The surface this nanobody covered was a helix, the loop after it and the edge of a beta strand, with a lysine from another helix off to one side. The target was an AsnC/Lrp ligand binding domain-containing transcription regulator from the TACK group. All structures and outcomes here came from computation, and none was measured in the lab.

Target sequence: MSIAFVLLNAELGAEGELLNQVKSIEHVKYVYVLYGAYDLVVKIEAPDSETLKKTISGQIRQLKNVRSTLTMTVIE

Starting nanobody: EVQLVESGGGLVQAGGSLRLSCAASGRTSSIDTTGWFRQAPGKERTFVARISSSGSSTYYADSVKGRFTISRDNAKNTVYLQMNSLKPEDTAIYYCAAIVRLAPGIYRFYWGQGTQVTVSS

Backbone model:
């Protein structure tokens, strides 16, 4: 099992839309709405590191209302 | 805690129809969104459709728009996926997911065990 936390910032005014888009992402375990430098943090639990990388780069980074992301992969 | 049980999968000919059910139990009053995902053999799990707890908001993957309809019966805590005009490429294990609002700004995803859909010819 491979785990990452991805911090997300929405385009201005698109914070609610970004939360809704995250509801369509596979392997998500938790979503936290944040106050401060980032809008959301998403915990992803994938069966392996290749799936984890595909979820982050293929789905999260492809979201239209994402201004920026920061990924923190858990060392196992 | 929320448990999800998918049913209604099976074998169907191309062009046919099938209706999947996702029955939720446990603390279902906190469900924000219920959705369907699918995983084809050798492929990653991908999004299919989602519906809000009120039923007023639905969203579909481009590959199923116009063919699949998601709906809900809140009295039964059950979400349905009506799949019409099925194609061999729709063959997959279909997973139900419930997104539960644990507290303001805190969401947890629960996943079902999956139900097999096989579209022949």
């Amino acid at each position: 099992m491979s785990i990452a936390f991805v911090l997300l910032n929405a385009e201005l005014g698109a914070e609610g839309e970004l939360l809704n888009q995250v509801k369509s992402i596979e392997h998500v375990k938790y979503v936290y709405v944040l106050y401060g430098a980032y809008d959301l943090v998403v915990k992803i639990e994938a069966p392996d590191s290749e799936t984890l990388k595909k979820t982050i780069s293929g789905q999260i980074r492809q979201l239209k209302n994402v201004r920026s992301t920061l990924t923190m992969t858990v060392i196992e | 805690e929320v448990q999800l049980v998918e049913s209604g999968g099976g074998l169907v000919q191309a062009g046919g129809s099938l209706r999947l059910s996702c029955a939720a139990s446990g603390r279902t009053s906190s469900i924000d969104t219920t959705g369907w995902f699918r995983q084809a053999p050798g492929k990653e799990r991908t999004f299919v459709a989602r519906i809000s707890s009120s039923g007023s908001s639905t969203y579909y993957a481009d590959s199923v728009k116009g063919r699949f309809t998601i709906s809900r019966d809140n009295a039964k805590n059950t979400v349905y996926l009506q799949m019409n005009s099925l194609k061999p490429e729709d063959t997959a294990i279909y997973y139900c997911a419930a997104i539960v609002r644990l507290a303001p700004g805190i969401y947890r995803f629960y996943w079902g065990q999956g139900t097999q859909v096989t579209v022949s010819s």

Numbering runs sequentially along each chain, not by an antibody scheme. At the start, binder residues 105 to 109 in CDR3 lay along the target strand, making backbone hydrogen bonds with its K29, V31 and V33. The binder's D32 and T33 (CDR1), R50 (CDR2) and I99 (CDR3) gathered around K23 on the target helix. Framework residues covered target S24 to E26 and reached K54.

The first variant was R50H/F109V. Binder R50 had hydrogen-bonded to target S24 and the N20 backbone while resting against K23. Binder F109 had touched target K23, V28, K29 and V31 and paired with the K29 backbone. The variant ranked far lower than the start, and no reliable binding geometry emerged. Both side chains became shorter, so lost reach at either site could have been responsible.

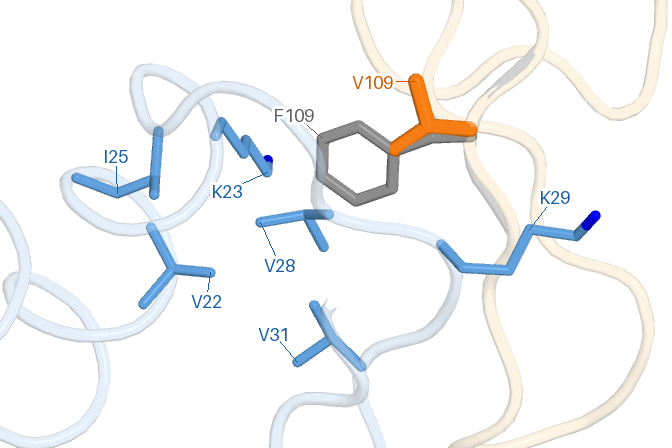
F109V overlaid on the earlier pose, with the old side chain gray, the new one orange, and target residues including K23, V28 and V31 blue. In every panel, a dashed line is a polar contact in that particular model; a bond that most other predictions lack is treated as absent in the text.

I99A/F109T changed the same phenylalanine along with binder I99, which had leaned on target K23. This pair ranked lower than the start and could not be placed with confidence. Both substitutions removed nonpolar surface, a plausible cost that could not be assigned to either alone.

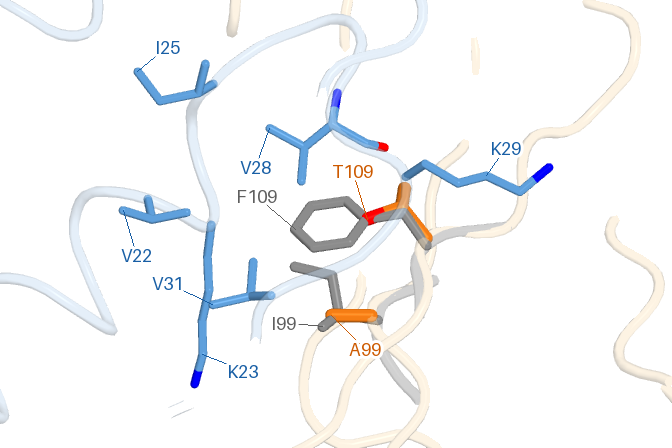
I99A/F109T on the earlier pose, near target K23, V28 and V31.

G105S/F109W combined another change at 109 with one at binder G105, whose only contact had been a backbone hydrogen bond to target V33. It ranked higher than the start and became the current lead. Both positions kept their backbone bonds, while S105 now also nestled against V33 and W109 extended its contacts to target V22 and Y30. The larger indole probably filled the space between helix and strand better, although the serine may have contributed too. Elsewhere, binder E44 no longer sat close to the like-charged target E26.

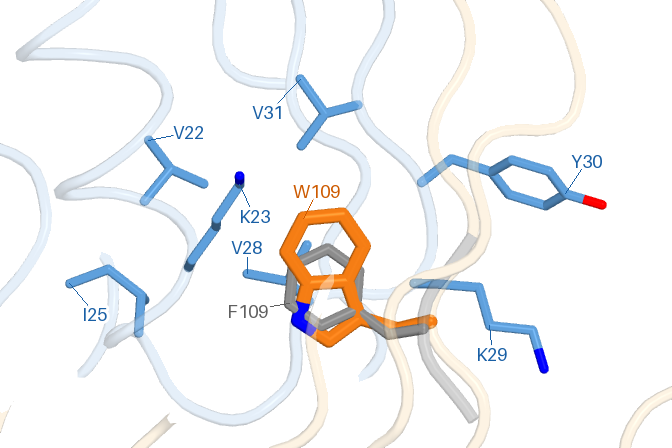
F109W among target V22, K23, V28, K29, Y30 and V31.

W109K replaced that tryptophan, which lay against target V22, K23 and V28 through V31. The result ranked far lower than the current lead, with no dependable pose. Lysine is long but narrow and charged, which likely made it a poor match for a site lined with valines.

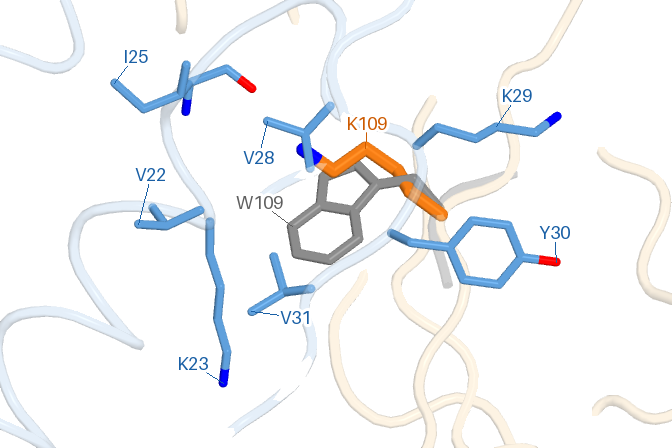
W109K on the earlier pose, near target V22, K23, V28 and V31.

Next came R50I/R108W. Binder R50 had supplied hydrogen bonds to the target helix, while binder R108 had touched and hydrogen-bonded to target Y30, close to the positive charge of K29. This variant ranked far lower, and its placement was uncertain. Isoleucine cannot make arginine's side-chain hydrogen bonds, but the pair alone could not show which substitution was at fault.

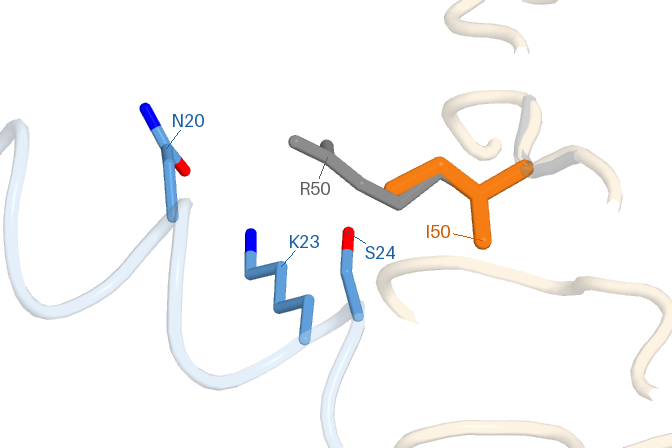
R50I on the earlier pose, beside target N20, K23 and S24.

R50T/R108I exchanged the same arginines, one facing the target helix and the other target Y30. It too ranked far below the current lead, without a trustworthy model of the complex. Threonine can form hydrogen bonds but may have been too short to reach the helix, and the effect of I108 could not be separated out.

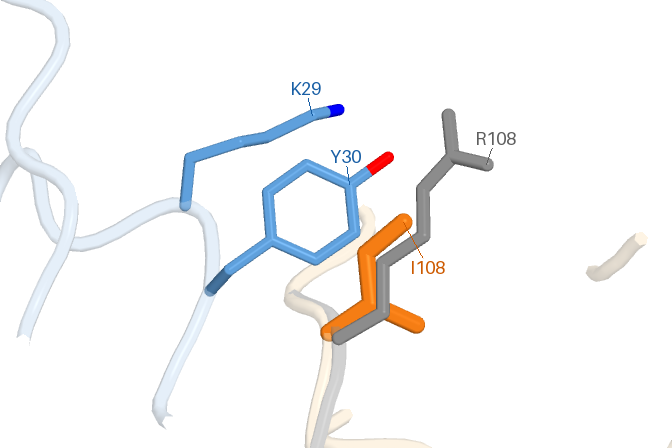
R108I beside target K29 and Y30.

W109L put an aliphatic side chain where the indole had met target V22, V28 and V31. The ranking came out far lower, and the binding geometry was unresolved. Since leucine is nonpolar, hydrophobicity alone seemed insufficient here, and a broad, flat ring probably mattered.

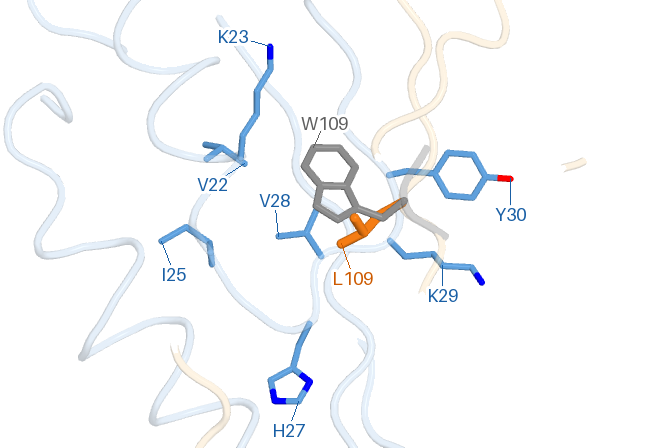
W109L on the earlier pose, near target V22, V28, K29 and Y30.

In R50I/Y107F, the helix-facing arginine changed together with binder Y107, which had touched target L19 and paired with the V31 backbone. The variant ranked far lower and gave no reliable pose. Y107F removed only a hydroxyl, so the more drastic R50I was the likelier cause, though it was not isolated.

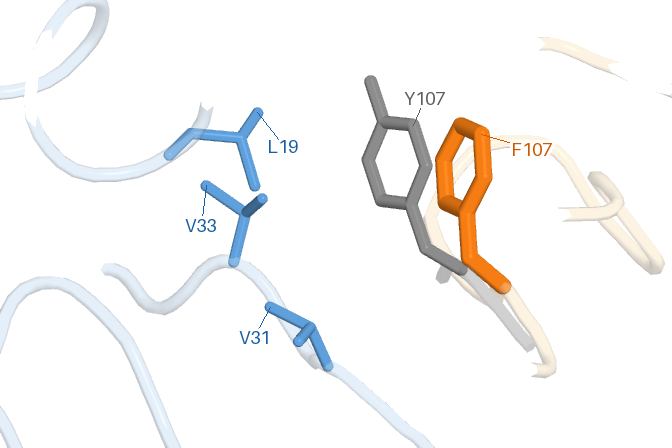
Y107F on the earlier pose, with target L19, V31 and V33.

I99L swapped the binder isoleucine resting against target K23 for its isomer. It ranked far lower than the current lead. With no credible pose, the contacts could not explain why. One possibility is that isoleucine's branching next to the backbone helped shape the base of CDR3.

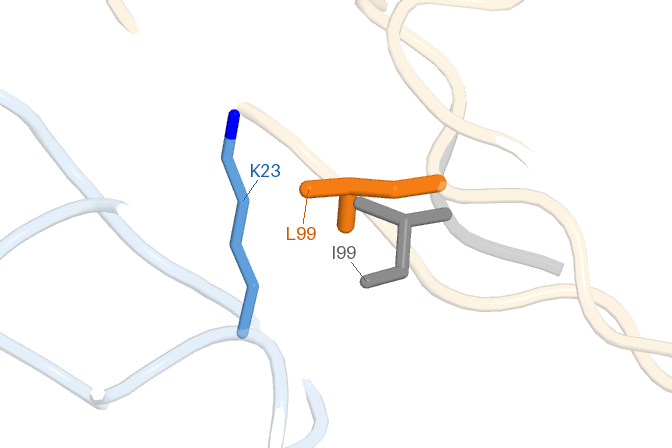
I99L next to target K23.

R108W was then tried alone, replacing the arginine that had hydrogen-bonded to target Y30 near K29. This variant ranked higher and was carried forward with G105S/F109W as the current lead. W108 lay against both K29 and Y30, while the hydrogen bond disappeared, as did the contact between binder W109 and target K23. Trading charge repulsion for a ring that could cover the tyrosine and the lysine's carbon chain apparently outweighed those losses. It also pointed to R50I as the problem in R50I/R108W.

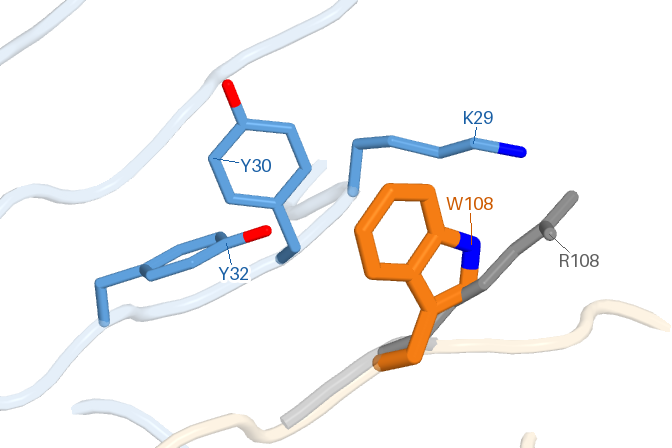
R108W with target K29, Y30 and Y32.

I99D/W108I altered both the binder isoleucine beside target K23 and the new tryptophan over target K29 and Y30. The pair ranked far lower and could not be positioned reliably. Although aspartate might seem a natural partner for lysine, the lost isoleucine shape, a partly buried charge or the missing ring at 108 could each have hurt.

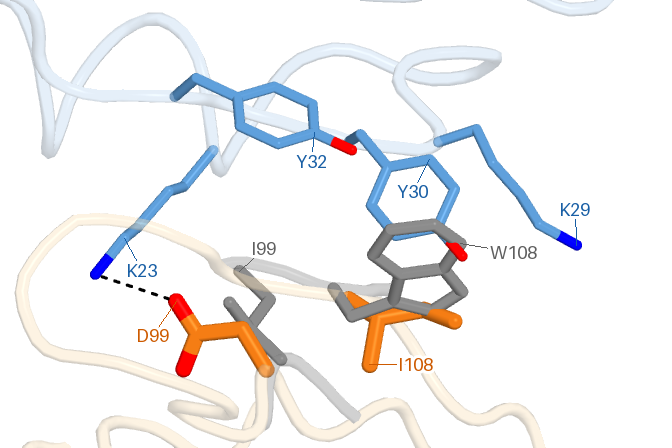
I99D/W108I with target K23, K29, Y30 and Y32.

S105L enlarged the binder serine that touched target V33 and bonded to its backbone. It ranked far lower than the current lead. Leucine kept both interactions and even added contact with target Y35, so the contacts did not account for the drop. Its bulk may have strained the loop where glycine and serine had fitted.

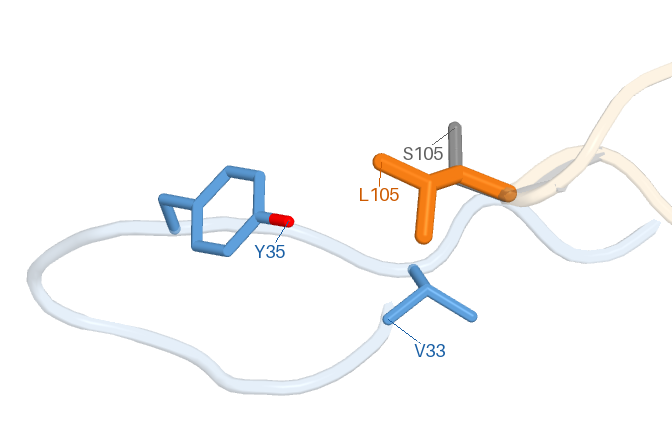
S105L beside target V33 and Y35.

R50L changed only the binder arginine that spanned target N20, K23 and S24. The variant ranked far lower, leaving no convincing pose. This isolated the importance of R50: a long hydrogen-bond donor seemed necessary at this polar patch, consistent with every earlier pair that had replaced it.

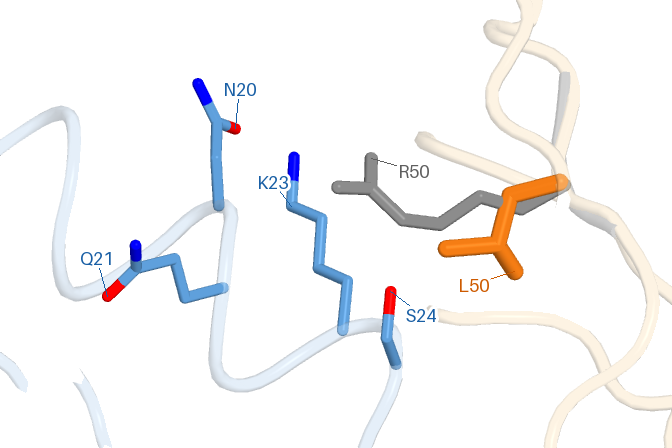
R50L on the earlier pose, with target N20, Q21, K23 and S24.

Y59I involved a binder CDR2 residue that had made no consistent contact with the target. It ranked higher, and the substitution joined the current lead. I59 had no steady contact either, but binder R50 gained a further hydrogen bond to target N20, and binder T33 stopped pressing against target K23. The benefit was presumably indirect, perhaps through the positioning of R50.

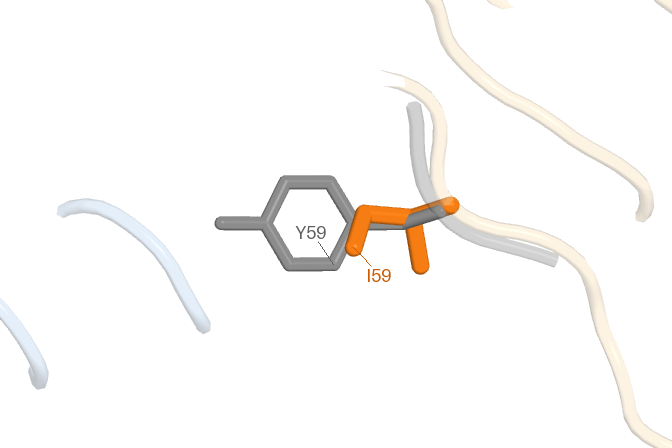
Y59I, with no target residue close enough to be drawn.

Y107L replaced the binder tyrosine that rested on target L19 and paired with the V31 backbone. This one ranked lower. Leucine retained both interactions, so the cause was not evident from contacts, though it may have covered the surface less fully than a ring.

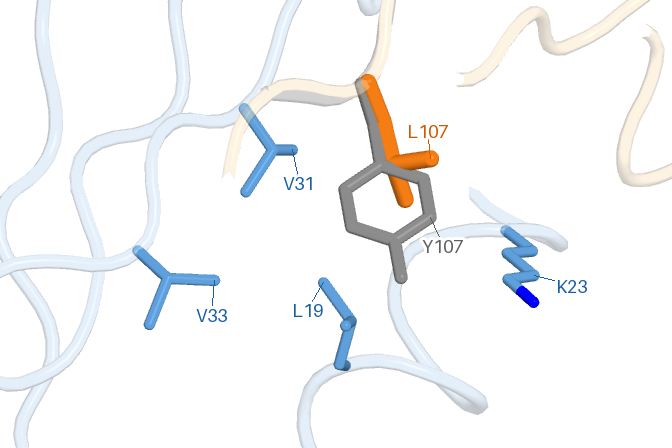
Y107L with target L19, K23, V31 and V33.

Y107F removed just the hydroxyl from the same tyrosine beside target L19. It ranked about level with the current lead, which kept Y107. Phenylalanine preserved the L19 contact and the V31 backbone bond. Together with the leucine result, this suggested that the ring mattered and the hydroxyl was dispensable.

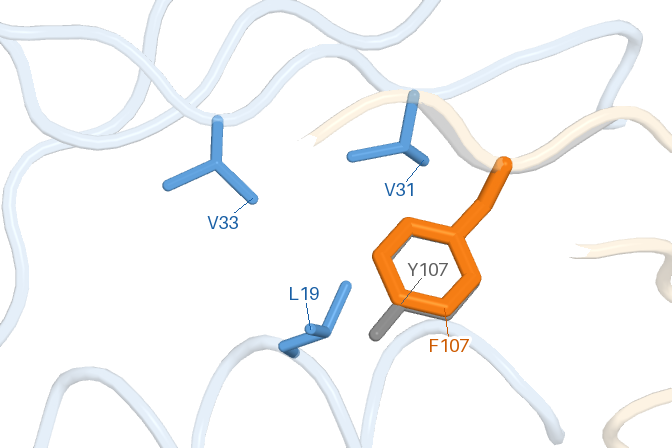
Y107F with target L19, V31 and V33.

I99A/W109T shortened binder I99, next to target K23, and binder W109, which by then touched target V22 and V28 through V31. The combination ranked far lower, with no secure placement. Both positions had been sensitive to single substitutions, so either or both could have driven the fall.

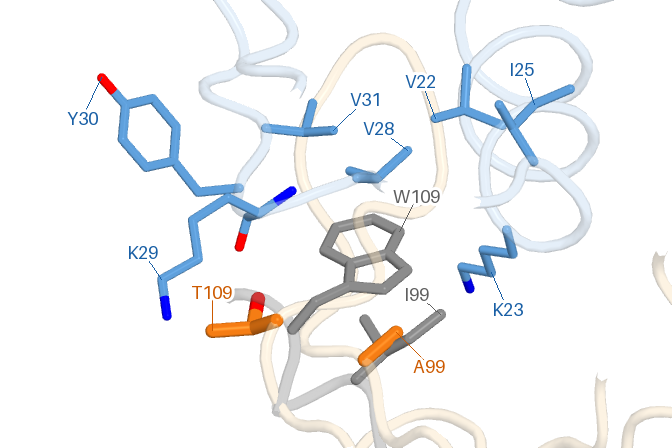
I99A/W109T on the earlier pose, near target V22, K23, V28 and V31.

W109I set a branched nonpolar residue where the indole had bridged the target helix and strand. It ranked far below the current lead, and its pose remained uncertain. As with leucine, an aliphatic side chain probably could not stand in for the aromatic surface.

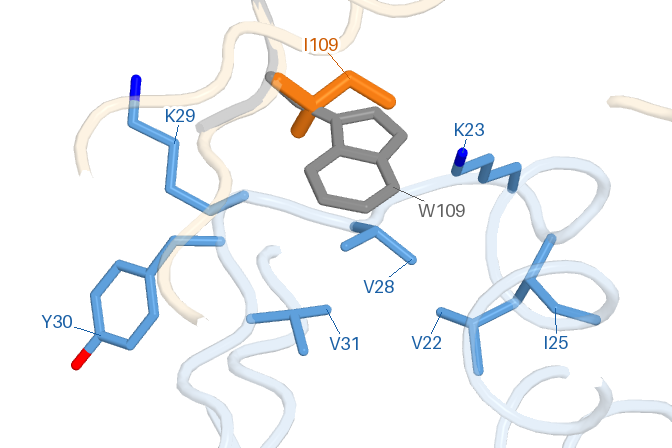
W109I on the earlier pose, near target V22, V28, Y30 and V31.

The best design overall was therefore Y59I/G105S/R108W/F109W. It ranked far higher than the start, and its interface was predicted with confidence.

Final nanobody: EVQLVESGGGLVQAGGSLRLSCAASGRTSSIDTTGWFRQAPGKERTFVARISSSGSSTIYADSVKGRFTISRDNAKNTVYLQMNSLKPEDTAIYYCAAIVRLAPSIYWWYWGQGTQVTVSS

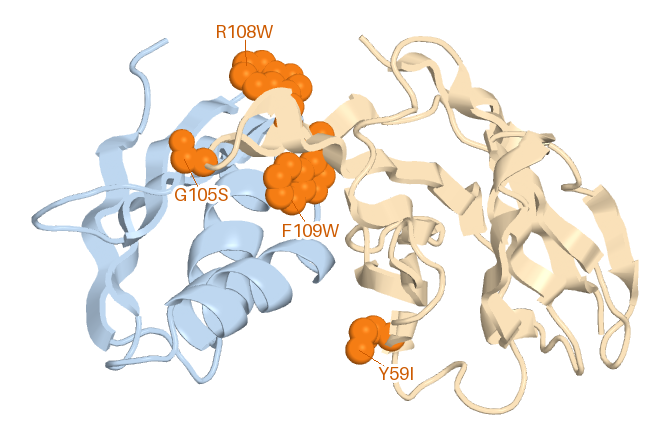
The final complex, with the target pale blue, the binder pale orange and the side chains that differ from the start as orange spheres.

Against this target, the predictions favored a CDR3 whose backbone paired with target K29, V31 and V33 and whose aromatic side chains covered the surface alongside. That meant tryptophan at binder 109 among the target valines, tryptophan at 108 over target K29 and Y30, tyrosine or phenylalanine at 107 against target L19, and a small residue such as serine at 105.

At the helix, they favored arginine at binder 50 for hydrogen bonds to target N20 and S24, isoleucine at 99 against target K23, and isoleucine over tyrosine at 59, outside the direct contacts. The modelled interface also included salt bridges from binder D32 to target K23 and from binder E44 to target K54, with framework F37, R45, F47 and W111 covering the end of the target helix and its loop, though none of these was varied. The predictions disfavored replacing binder R50, reshaping I99 even to leucine, putting leucine's bulk at 105, and giving up the aromatic ring at 107 or, especially, 109.